Nanobody design against a DUF4440 domain-containing protein from Chloroflexota

Target sequence: MSEANKAVIHRWVKAINEGNADINEELFTPETDFHVPRGTASGREGRREWFLNRLTAFPDIHATIEEQIAAGNKVVSRITFRGTHNGPLGTISPTGKSVEWTIITIDQIENGRILERFGLPDRMNLYRQLGVVTDPTYR

Starting nanobody, numbered sequentially along the chain: QVQLVETGGGLVQPGGSLRLSCTASGFEPKTVLMTWYRQAPGKQRELVAVIDRSERNGNYTDSVRGRFTISRDNTKNMVYLQMNSLKPEDTAVYYCNVKSMASWGQGTQVTVSS

The predicted pose of the binder on its target:
């Protein structure tokens, strides 16, 4: 049970590393809920759009699962992304910088599919590396 | 051994159109992510467009959105870039590539000039 649920997240990460957006049809449903800092969750289609946007901003993106904790039907994953900012990222024009940032996800999994995800990306660290913000607590 | 061959470049006037083609070989026929890049003289190579294996939707850098259309034909292992309303700023060598960042091909020259 818990190992099978962890494997779902490994398949998602593998698809990121392969640039395979079709994985979103396999792992998410049209009704999957996404809870991320201010962004409209829109099930499978919204996850596909996110996937394409990340591959556009970082065509060489690579994800590594650093650790996972599984309990019941939930999996918590700490994932490191690496990439070179060679495409647009929202309103941020390509900077050419190599970046590394972490995301923590909490996924509710049933029958091999992700029904709900809470995601917490370390956006401050990403944007600081891109040179578009400064840490307000840093002097 | 991955091979990428770009064709379809040429000289066009501003406002004109070109269609670039990319033939990909040496890896699985249904490649996952295909990309177009361009490099203008004295500039770094920049991403132009991406398309996933679904053939449905691509994504673009802002300077070409609405003017360029990426498409692919998985039965022929071909990727295309339809370039409309061309501007002098689009002058560059255009390259296709894959997610794995295979070796670059020779590219195809697009020159937009009066």
């Amino acid at each position: 049970m818990s190992e099978a649920n962890k494997a779902v997240i490994h398949r998602w990460v593998k698809a990121i590393n392969e640039g395979n957006a079709d994985i979103n049809e396999e792992l998410f449903t049209p009704e999957t809920d996404f809870h991320v800092p201010r962004g409209t969750a829109s099930g499978r289609e919204g996850r596909r759009e996110w996937f394409l946007n990340r591959l556009t901003a970082f065509p060489d993106i690579h994800a590594t699962i650093e650790e996972q904790i599984a309990a019941g039907n939930k999996v918590v994953s700490r994932i490191t992304f690496r990439g070179t900012h060679n495409g647009p990222l929202g309103t941020i024009s390509p900077t050419g910088k190599s970046v590394e940032w972490t995301i923590i996800t909490i996924d509710q999994i049933e029958n091999g599919r992700i029904l709900e995800r809470f995601g917490l990306p370390d956006r401050m660290n990403l944007y600081r590396q891109l040179g578009v913000v400064t840490d307000p607590t840093y002097r | 051994q991955v091979q990428l061959v770009e064709t379809g470049g040429g000289l066009v006037q501003p406002g004109g159109s070109l269609r670039l083609s990319c033939t990909a070989s040496g890896f699985e026929p249904k490649t996952v992510l295909m990309t177009w890049y361009r490099q203008a003289p004295g500039k770094q190579r920049e991403l132009v467009a991406v398309i996933d294996r679904s053939e449905r939707n691509g994504n673009y850098t802002d300077s070409v959105r609405g003017r360029f259309t990426i498409s692919r034909d998985n039965t022929k292992n071909m990727v295309y870039l339809q370039m409309n309303s061309l501007k002098p700023e689009d002058t560059a060598v255009y390259y296709c590539n894959v997610k794995s960042m295979a070796s670059w091909g020779q590219g195809t020259q697009v020159t937009v000039s009066s």

None of these binders has been made or assayed, and every structure and binding effect described is computed.

1. The binder bearing N59→Y, in CDR2, is predicted to fall far short of the starting design, which remains the incumbent. Binder N59 hydrogen-bonds to N53 and T56 on a target helix and rests against T56. With tyrosine there, no reliable pose emerges. A compact amide suits these polar partners, and the long aromatic side chain probably cannot reproduce its bonds in the same space.

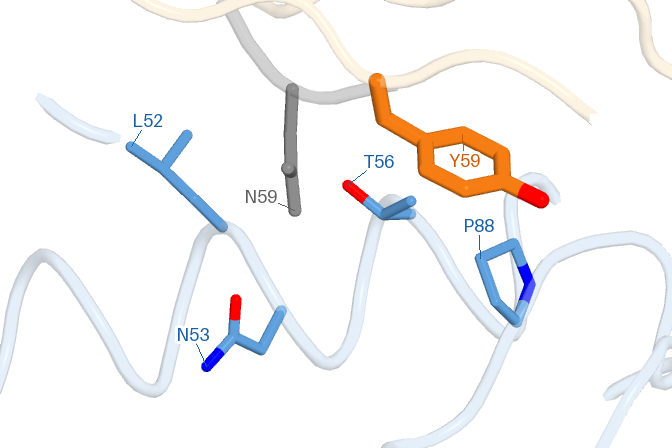
Binder N59→Y near target N53 and T56, with the old side chain in gray, the new one in orange and target residues in blue. Each close-up shows one of several predicted models, with close polar atoms joined by dashes; the text follows the consensus of the predictions, so the two can differ.

2. By the model's reckoning, the CDR2 variant V50→I, D52→R, R56→F is a much weaker binder than the incumbent, with no dependable placement. In the incumbent, V50 lies against target T56, and D52 against target A21. Binder D52 and R56 each sit near a like charge, target D22 and R48 respectively. Removing those repulsions looks helpful, but the added bulk may outweigh it. No single mutation can be blamed.

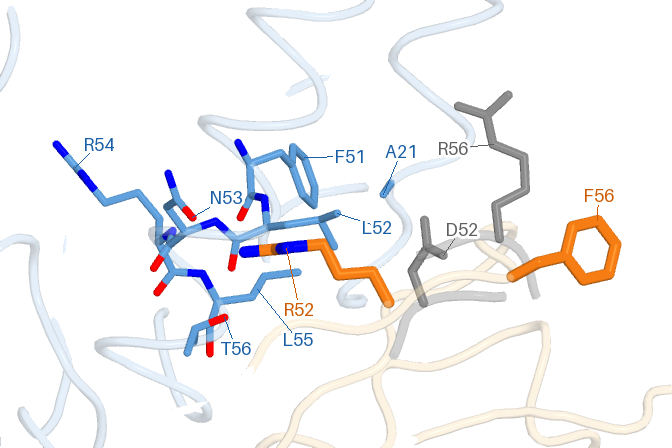
Binder D52→R and R56→F laid onto the earlier pose, near target A21, L52 and T56.

3. The modeled complex suggests that R53→G, in CDR2, tightens binding, and this candidate becomes the incumbent. The arginine only grazes target N20, and the glycine only grazes target G19, so the contacts do not explain the gain. Possibly, shedding a large side chain lets CDR2 settle closer to this target loop.

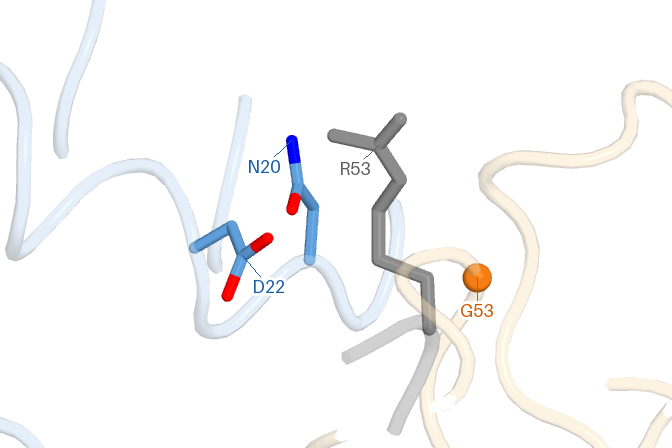
Binder R53→G beside target N20 and D22.

4. The binder bearing L33→K and T35→Y in CDR1, N59→H in CDR2 and K99→N in CDR3 is predicted to do far worse than the incumbent and cannot be docked with confidence. Binder L33 contacts target G19 and L55, while T35 skims target P59. Binder K99 lies along target N17, E18, G19 and P59 and hydrogen-bonds to the backbone of N17 and I61. Asparagine likely lacks that reach, though burying a charge at binder position 33 or disturbing N59 could matter as much.

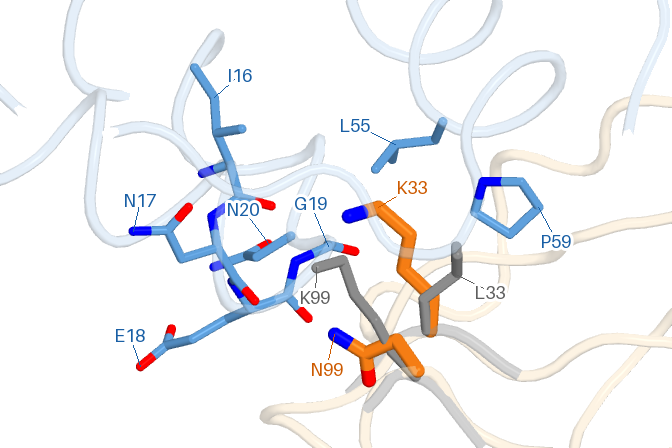
Binder K99→N and L33→K laid onto the earlier pose, near target N17, E18, G19 and L55.

5. The model rates the variant with T31→I in CDR1 and R56→L, N57→Y, N59→Y in CDR2 a far weaker binder than the incumbent, and finds no trustworthy pose. Binder T31 has little contact to lose, but R56 now forms a salt bridge with target D22, which leucine cannot make, and N57 rests on target R48 and L52. Since N59→Y is highly damaging alone, this candidate says little about the other mutations.

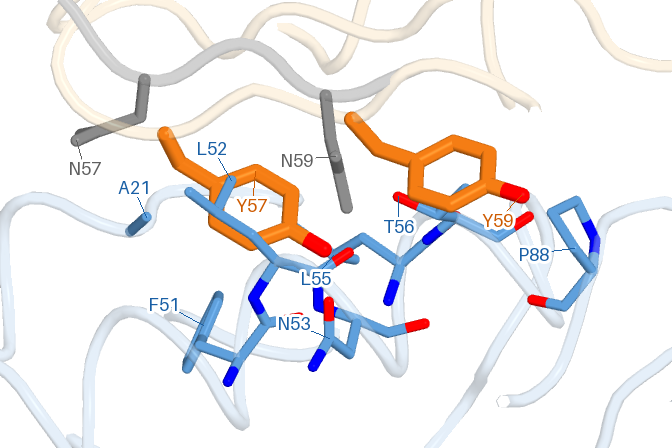
Binder N57→Y and N59→Y laid onto the earlier pose, near target L52, N53 and T56.

6. Modeling suggests that T35→Y in CDR1, D52→G and G58→N in CDR2, and K99→I in CDR3 together greatly loosen binding, leaving the pose uncertain. Isoleucine lacks the amine with which binder K99 bonds to the target backbone, and glycine gives up the side-chain contact with target A21. Binder T35 and G58 only brush target P59 and L52, but may have no room to grow. These possible causes cannot be separated.

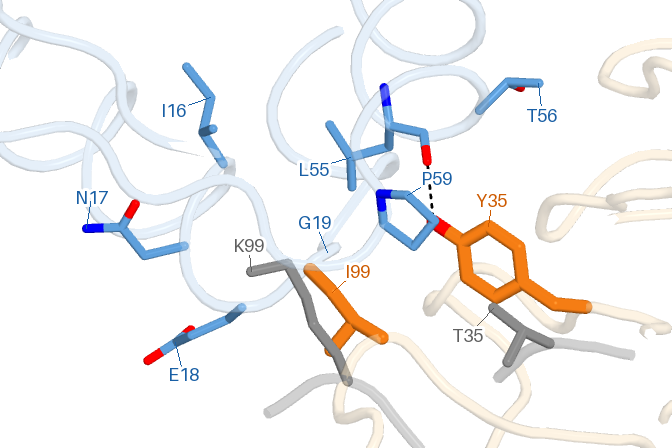
Binder K99→I and T35→Y near target N17, L55 and P59.

7. The binder bearing D52→L alone is predicted to underperform the incumbent. Leucine keeps the contact with target A21, reaches target F51 and L52, and removes the repulsion with target D22. Binder L33 also gains a backbone hydrogen bond with target G19, and binder E55 a salt bridge with target R48. All this looks favorable, so the contacts do not account for the decline. The aspartate stays.

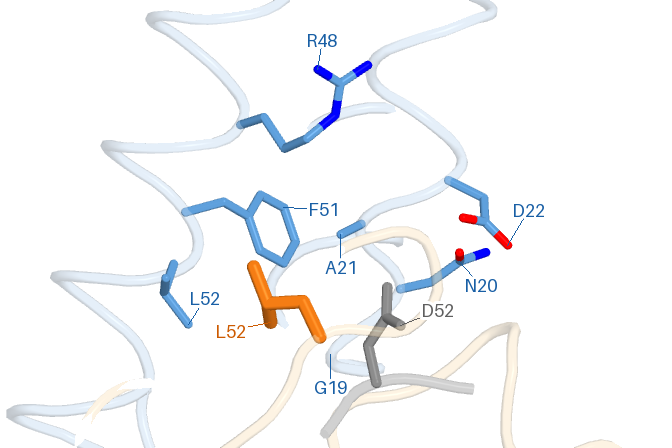
Binder D52→L among target A21, D22, F51 and L52.

8. By the model's reckoning, the CDR1 variant T31→K is a stronger binder than the incumbent, and replaces it. Threonine makes only glancing contact with target E18, G19 and N20, whereas lysine reaches target D22 and forms a salt bridge. A long, positive side chain suits this acidic edge, and the ion pair apparently outweighs the loss of the hydrogen bond from binder N59 to target N53.

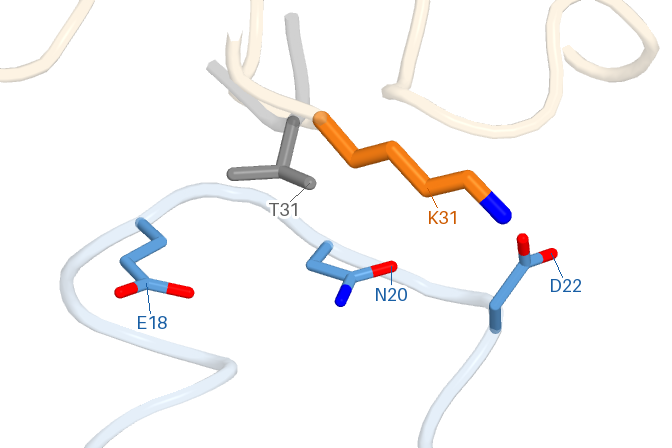
Binder T31→K near target E18, N20 and D22.

9. The modeled complex suggests that V32→R and L33→A in CDR1, with D52→L and E55→P in CDR2, tighten binding, and all are carried forward. Binder R32 hydrogen-bonds to the backbone of target E18, which valine scarcely reached. Binder A33 retains the backbone bond and packing with target G19 but gives up the bond to E18 and the contacts with L55 and P59. The new leucine meets target A21, R48 and L52, while position 55 has no lasting contact before or after. Binder R56 trades its salt bridge with target D22 for one with E45, and binder S54 bonds to target R48. Since D52→L hurts in candidate 7, its value seems to depend on context; trimming binder L33 may give it room.

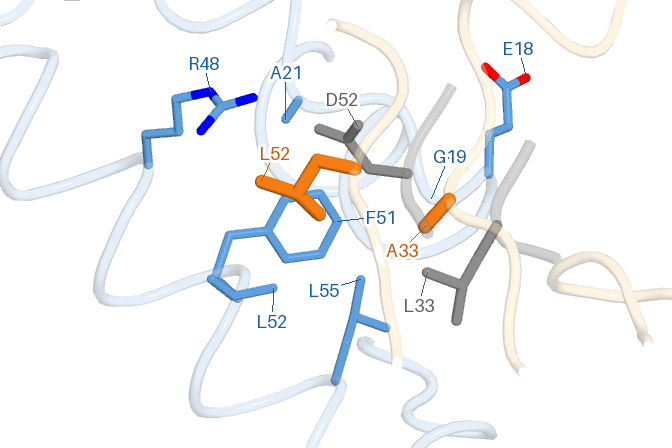
Binder D52→L and L33→A near target G19, A21, L52 and L55.

10. The binder bearing P55→T, N57→D and G58→T, all in CDR2, is predicted to outperform the incumbent and takes its place. Binder N57 barely reaches target L52, but the aspartate lies against target R48 and forms a salt bridge with it. Binder T55 also meets R48, while T58, like the glycine before it, only skims target L52. Binder S54 switches its hydrogen bond from target R48 to D22, and binder R56 loses both its bridge to E45 and its unfavorable closeness to R48. Better charge matching around R48 is a plausible explanation, though no mutation is isolated.

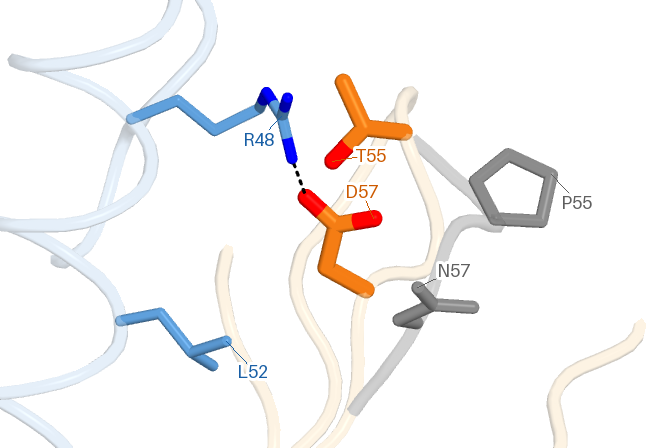
Binder N57→D and P55→T near target R48 and L52.

11. The model judges the L52→F variant a weaker binder than the incumbent. The ring keeps leucine's contacts with target A21 and L52 and adds L55, and binder D57 and K99 gain contacts too. However, binder K31 no longer rests on target D22, R32 loses its bond to the E18 backbone, and framework L47 leaves target G87. The larger side chain may shift the binder at the expense of both ends of the interface.

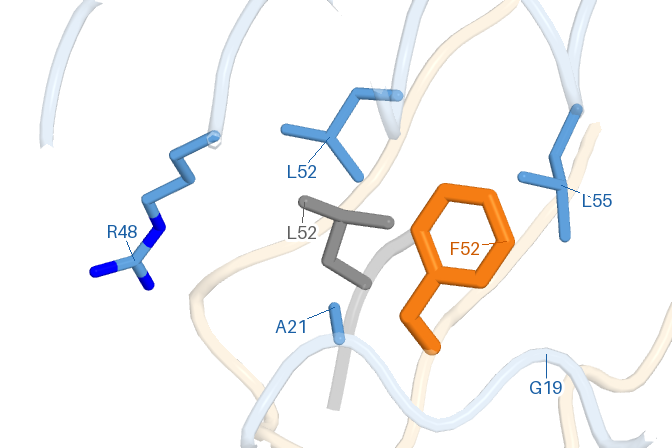
Binder L52→F near target A21, L52 and L55.

12. Modeling suggests that V50→S, S54→T, T55→Y and T58→I, all in CDR2, sharply loosen binding, and no convincing pose results. Serine offers less nonpolar surface to target T56 than valine does. The other mutations add bulk where the binder hydrogen-bonds to target D22, leans on R48 and passes L52. Lost packing, crowding or both could be responsible.

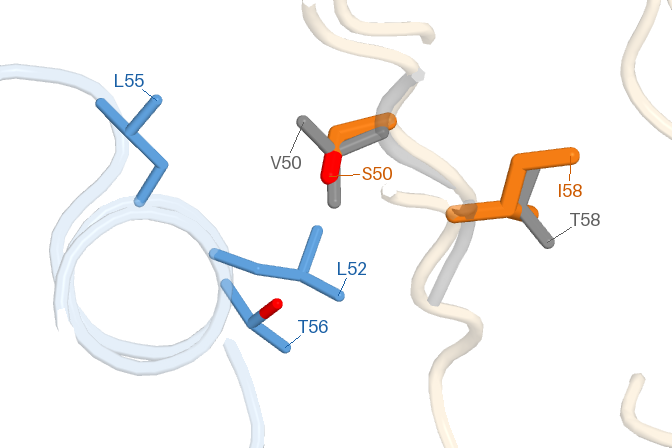
Binder V50→S and T58→I laid onto the earlier pose, near target L52, L55 and T56.

13. The binder bearing R32→G in CDR1, T55→S and N59→D in CDR2, and K99→G in CDR3 is predicted to trail the incumbent by a wide margin, with its placement unresolved. The glycines remove the side chain that bonds to target E18 and the lysine that spans target N17, E18, G19, L55 and I61. Serine offers target R48 less surface, and aspartate puts a charge against target L52 and T56. With so much altered, the individual costs are unknown.

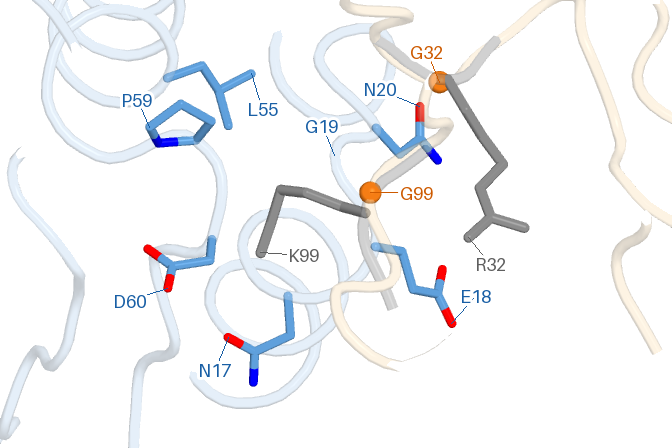
Binder K99→G and R32→G laid onto the earlier pose, near target N17, E18 and G19.

14. By the model's reckoning, the variant with V50→K, D57→G and N59→S in CDR2 and S100→P in CDR3 binds far more weakly than the incumbent, again without a credible pose. Lysine brings a charge to the packing site on target T56, and serine may be too short to replace binder N59 there. Glycine removes the salt bridge to target R48, while proline cannot supply serine's hydrogen bond to the target N17 backbone. Any of these could contribute.

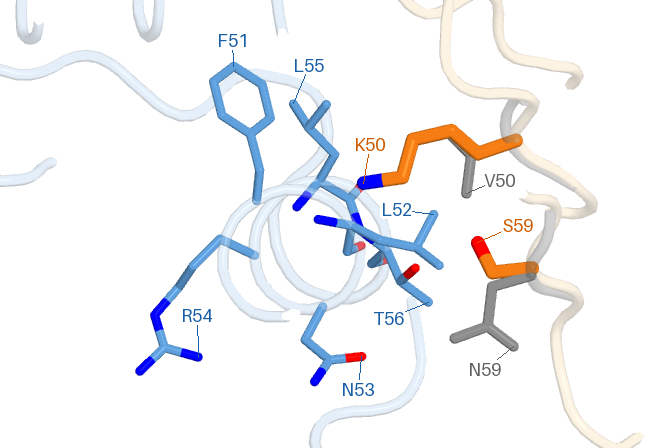
Binder N59→S and V50→K laid onto the earlier pose, near target L52, N53 and T56.

15. The modeled complex suggests that the CDR2 mutations L52→I, S54→K and D57→E greatly loosen binding. Isoleucine still contacts target A21 and L52, and glutamate still pairs with target R48. Binder K54 rests on target D22 without forming a salt bridge or keeping serine's hydrogen bond, and binder K31 loses its packing on D22. Binder K99 slides from target N17 toward P59 and D60, though it gains a bond to the N17 backbone. Crowding at D22 is possible, but these modest changes do not explain so large a drop.

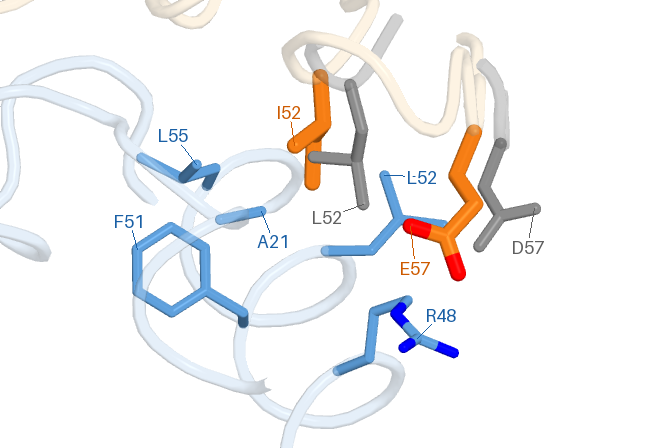
Binder L52→I and D57→E near target A21, R48 and L52.

16. The binder bearing S54→L is predicted to underperform the incumbent. Leucine replaces a hydrogen bond to target D22 with plain packing, and binder K31 again loses its packing on that residue. A bulky, nonpolar group is a poor neighbor for a carboxylate, and the parallel with candidate 15 suggests that large side chains here crowd out K31.

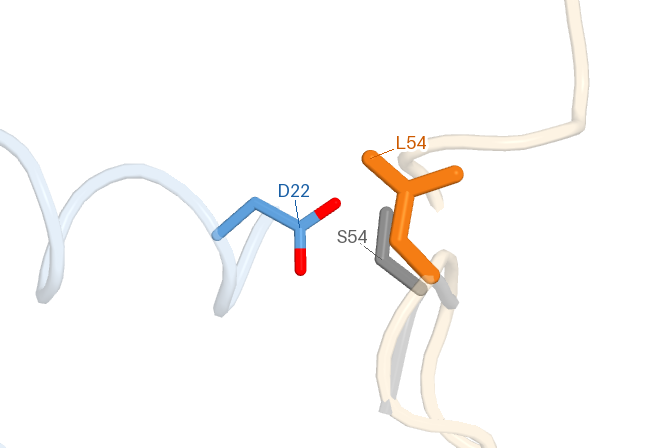
Binder S54→L beside target D22.

17. The model rates the variant with S54→G in CDR2 and S100→G in CDR3 a much stronger binder than the incumbent, and both mutations are kept. The serines' hydrogen bonds, to target D22 and the N17 backbone, give way to faint contacts. Binder K31 moves from target D22 to N20, and R32 packs against E18 instead of bonding to it. Binder A33 shifts its backbone bond from target G19 to E18. The glycines may let the loops seat better, which would make size at position 54 more important than its hydrogen bond, but neither is tested alone.

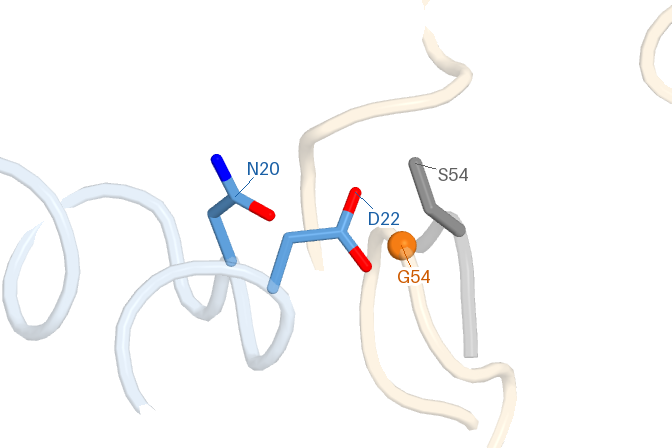
Binder S54→G near target N20 and D22, with the old binder laid onto the new pose.

Candidate 17 is the best design overall, with a confidently modeled interface and predicted binding far better than the start. It carries T31→K, V32→R, L33→A, D52→L, R53→G, S54→G, E55→T, N57→D, G58→T and S100→G.

Final sequence: QVQLVETGGGLVQPGGSLRLSCTASGFEPKKRAMTWYRQAPGKQRELVAVILGGTRDTNYTDSVRGRFTISRDNTKNMVYLQMNSLKPEDTAVYYCNVKGMASWGQGTQVTVSS

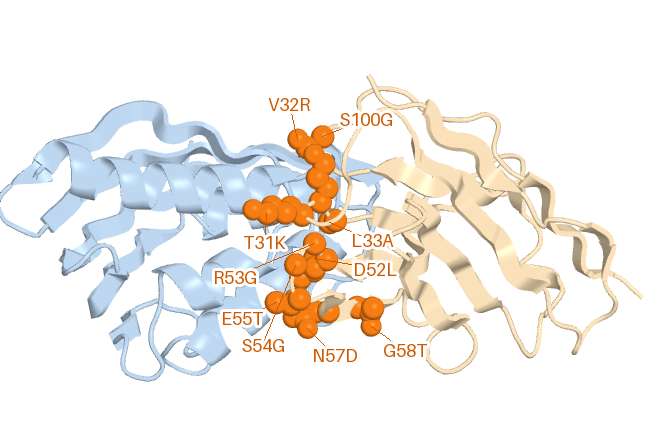
The final complex, with the target in pale blue, the binder in pale orange and side chains that differ from the start as orange spheres.

The predictions favor keeping asparagine at binder position 59, hydrogen-bonded to target T56, and lysine at 99, reaching the backbone of target N17 and I61. Every candidate that replaces either loses its pose, although only N59→Y is tested alone. Binder V50 also packs on target T56, while T35 and framework Y37 and L47 cover the target loops around P59, N86 and G87. Leucine at binder position 52 fills the nonpolar patch of target A21, F51, L52 and L55, but is favored only alongside other mutations, including L33→A.

Near target G19 to D22, the predictions favor small side chains and backbone hydrogen bonds, here from binder A33 and G53, with glycines also at 54 and 100. At the edges they favor complementary charge: aspartate at binder 57 for target R48, and lysine at 31 and arginine at 32 near the acidic E18 and D22, although neither basic residue forms a salt bridge in the final model. They disfavor aromatic rings at binder positions 52 and 59 and bulk at 53 and 54. Extra contacts alone are a poor guide to predicted binding on this surface.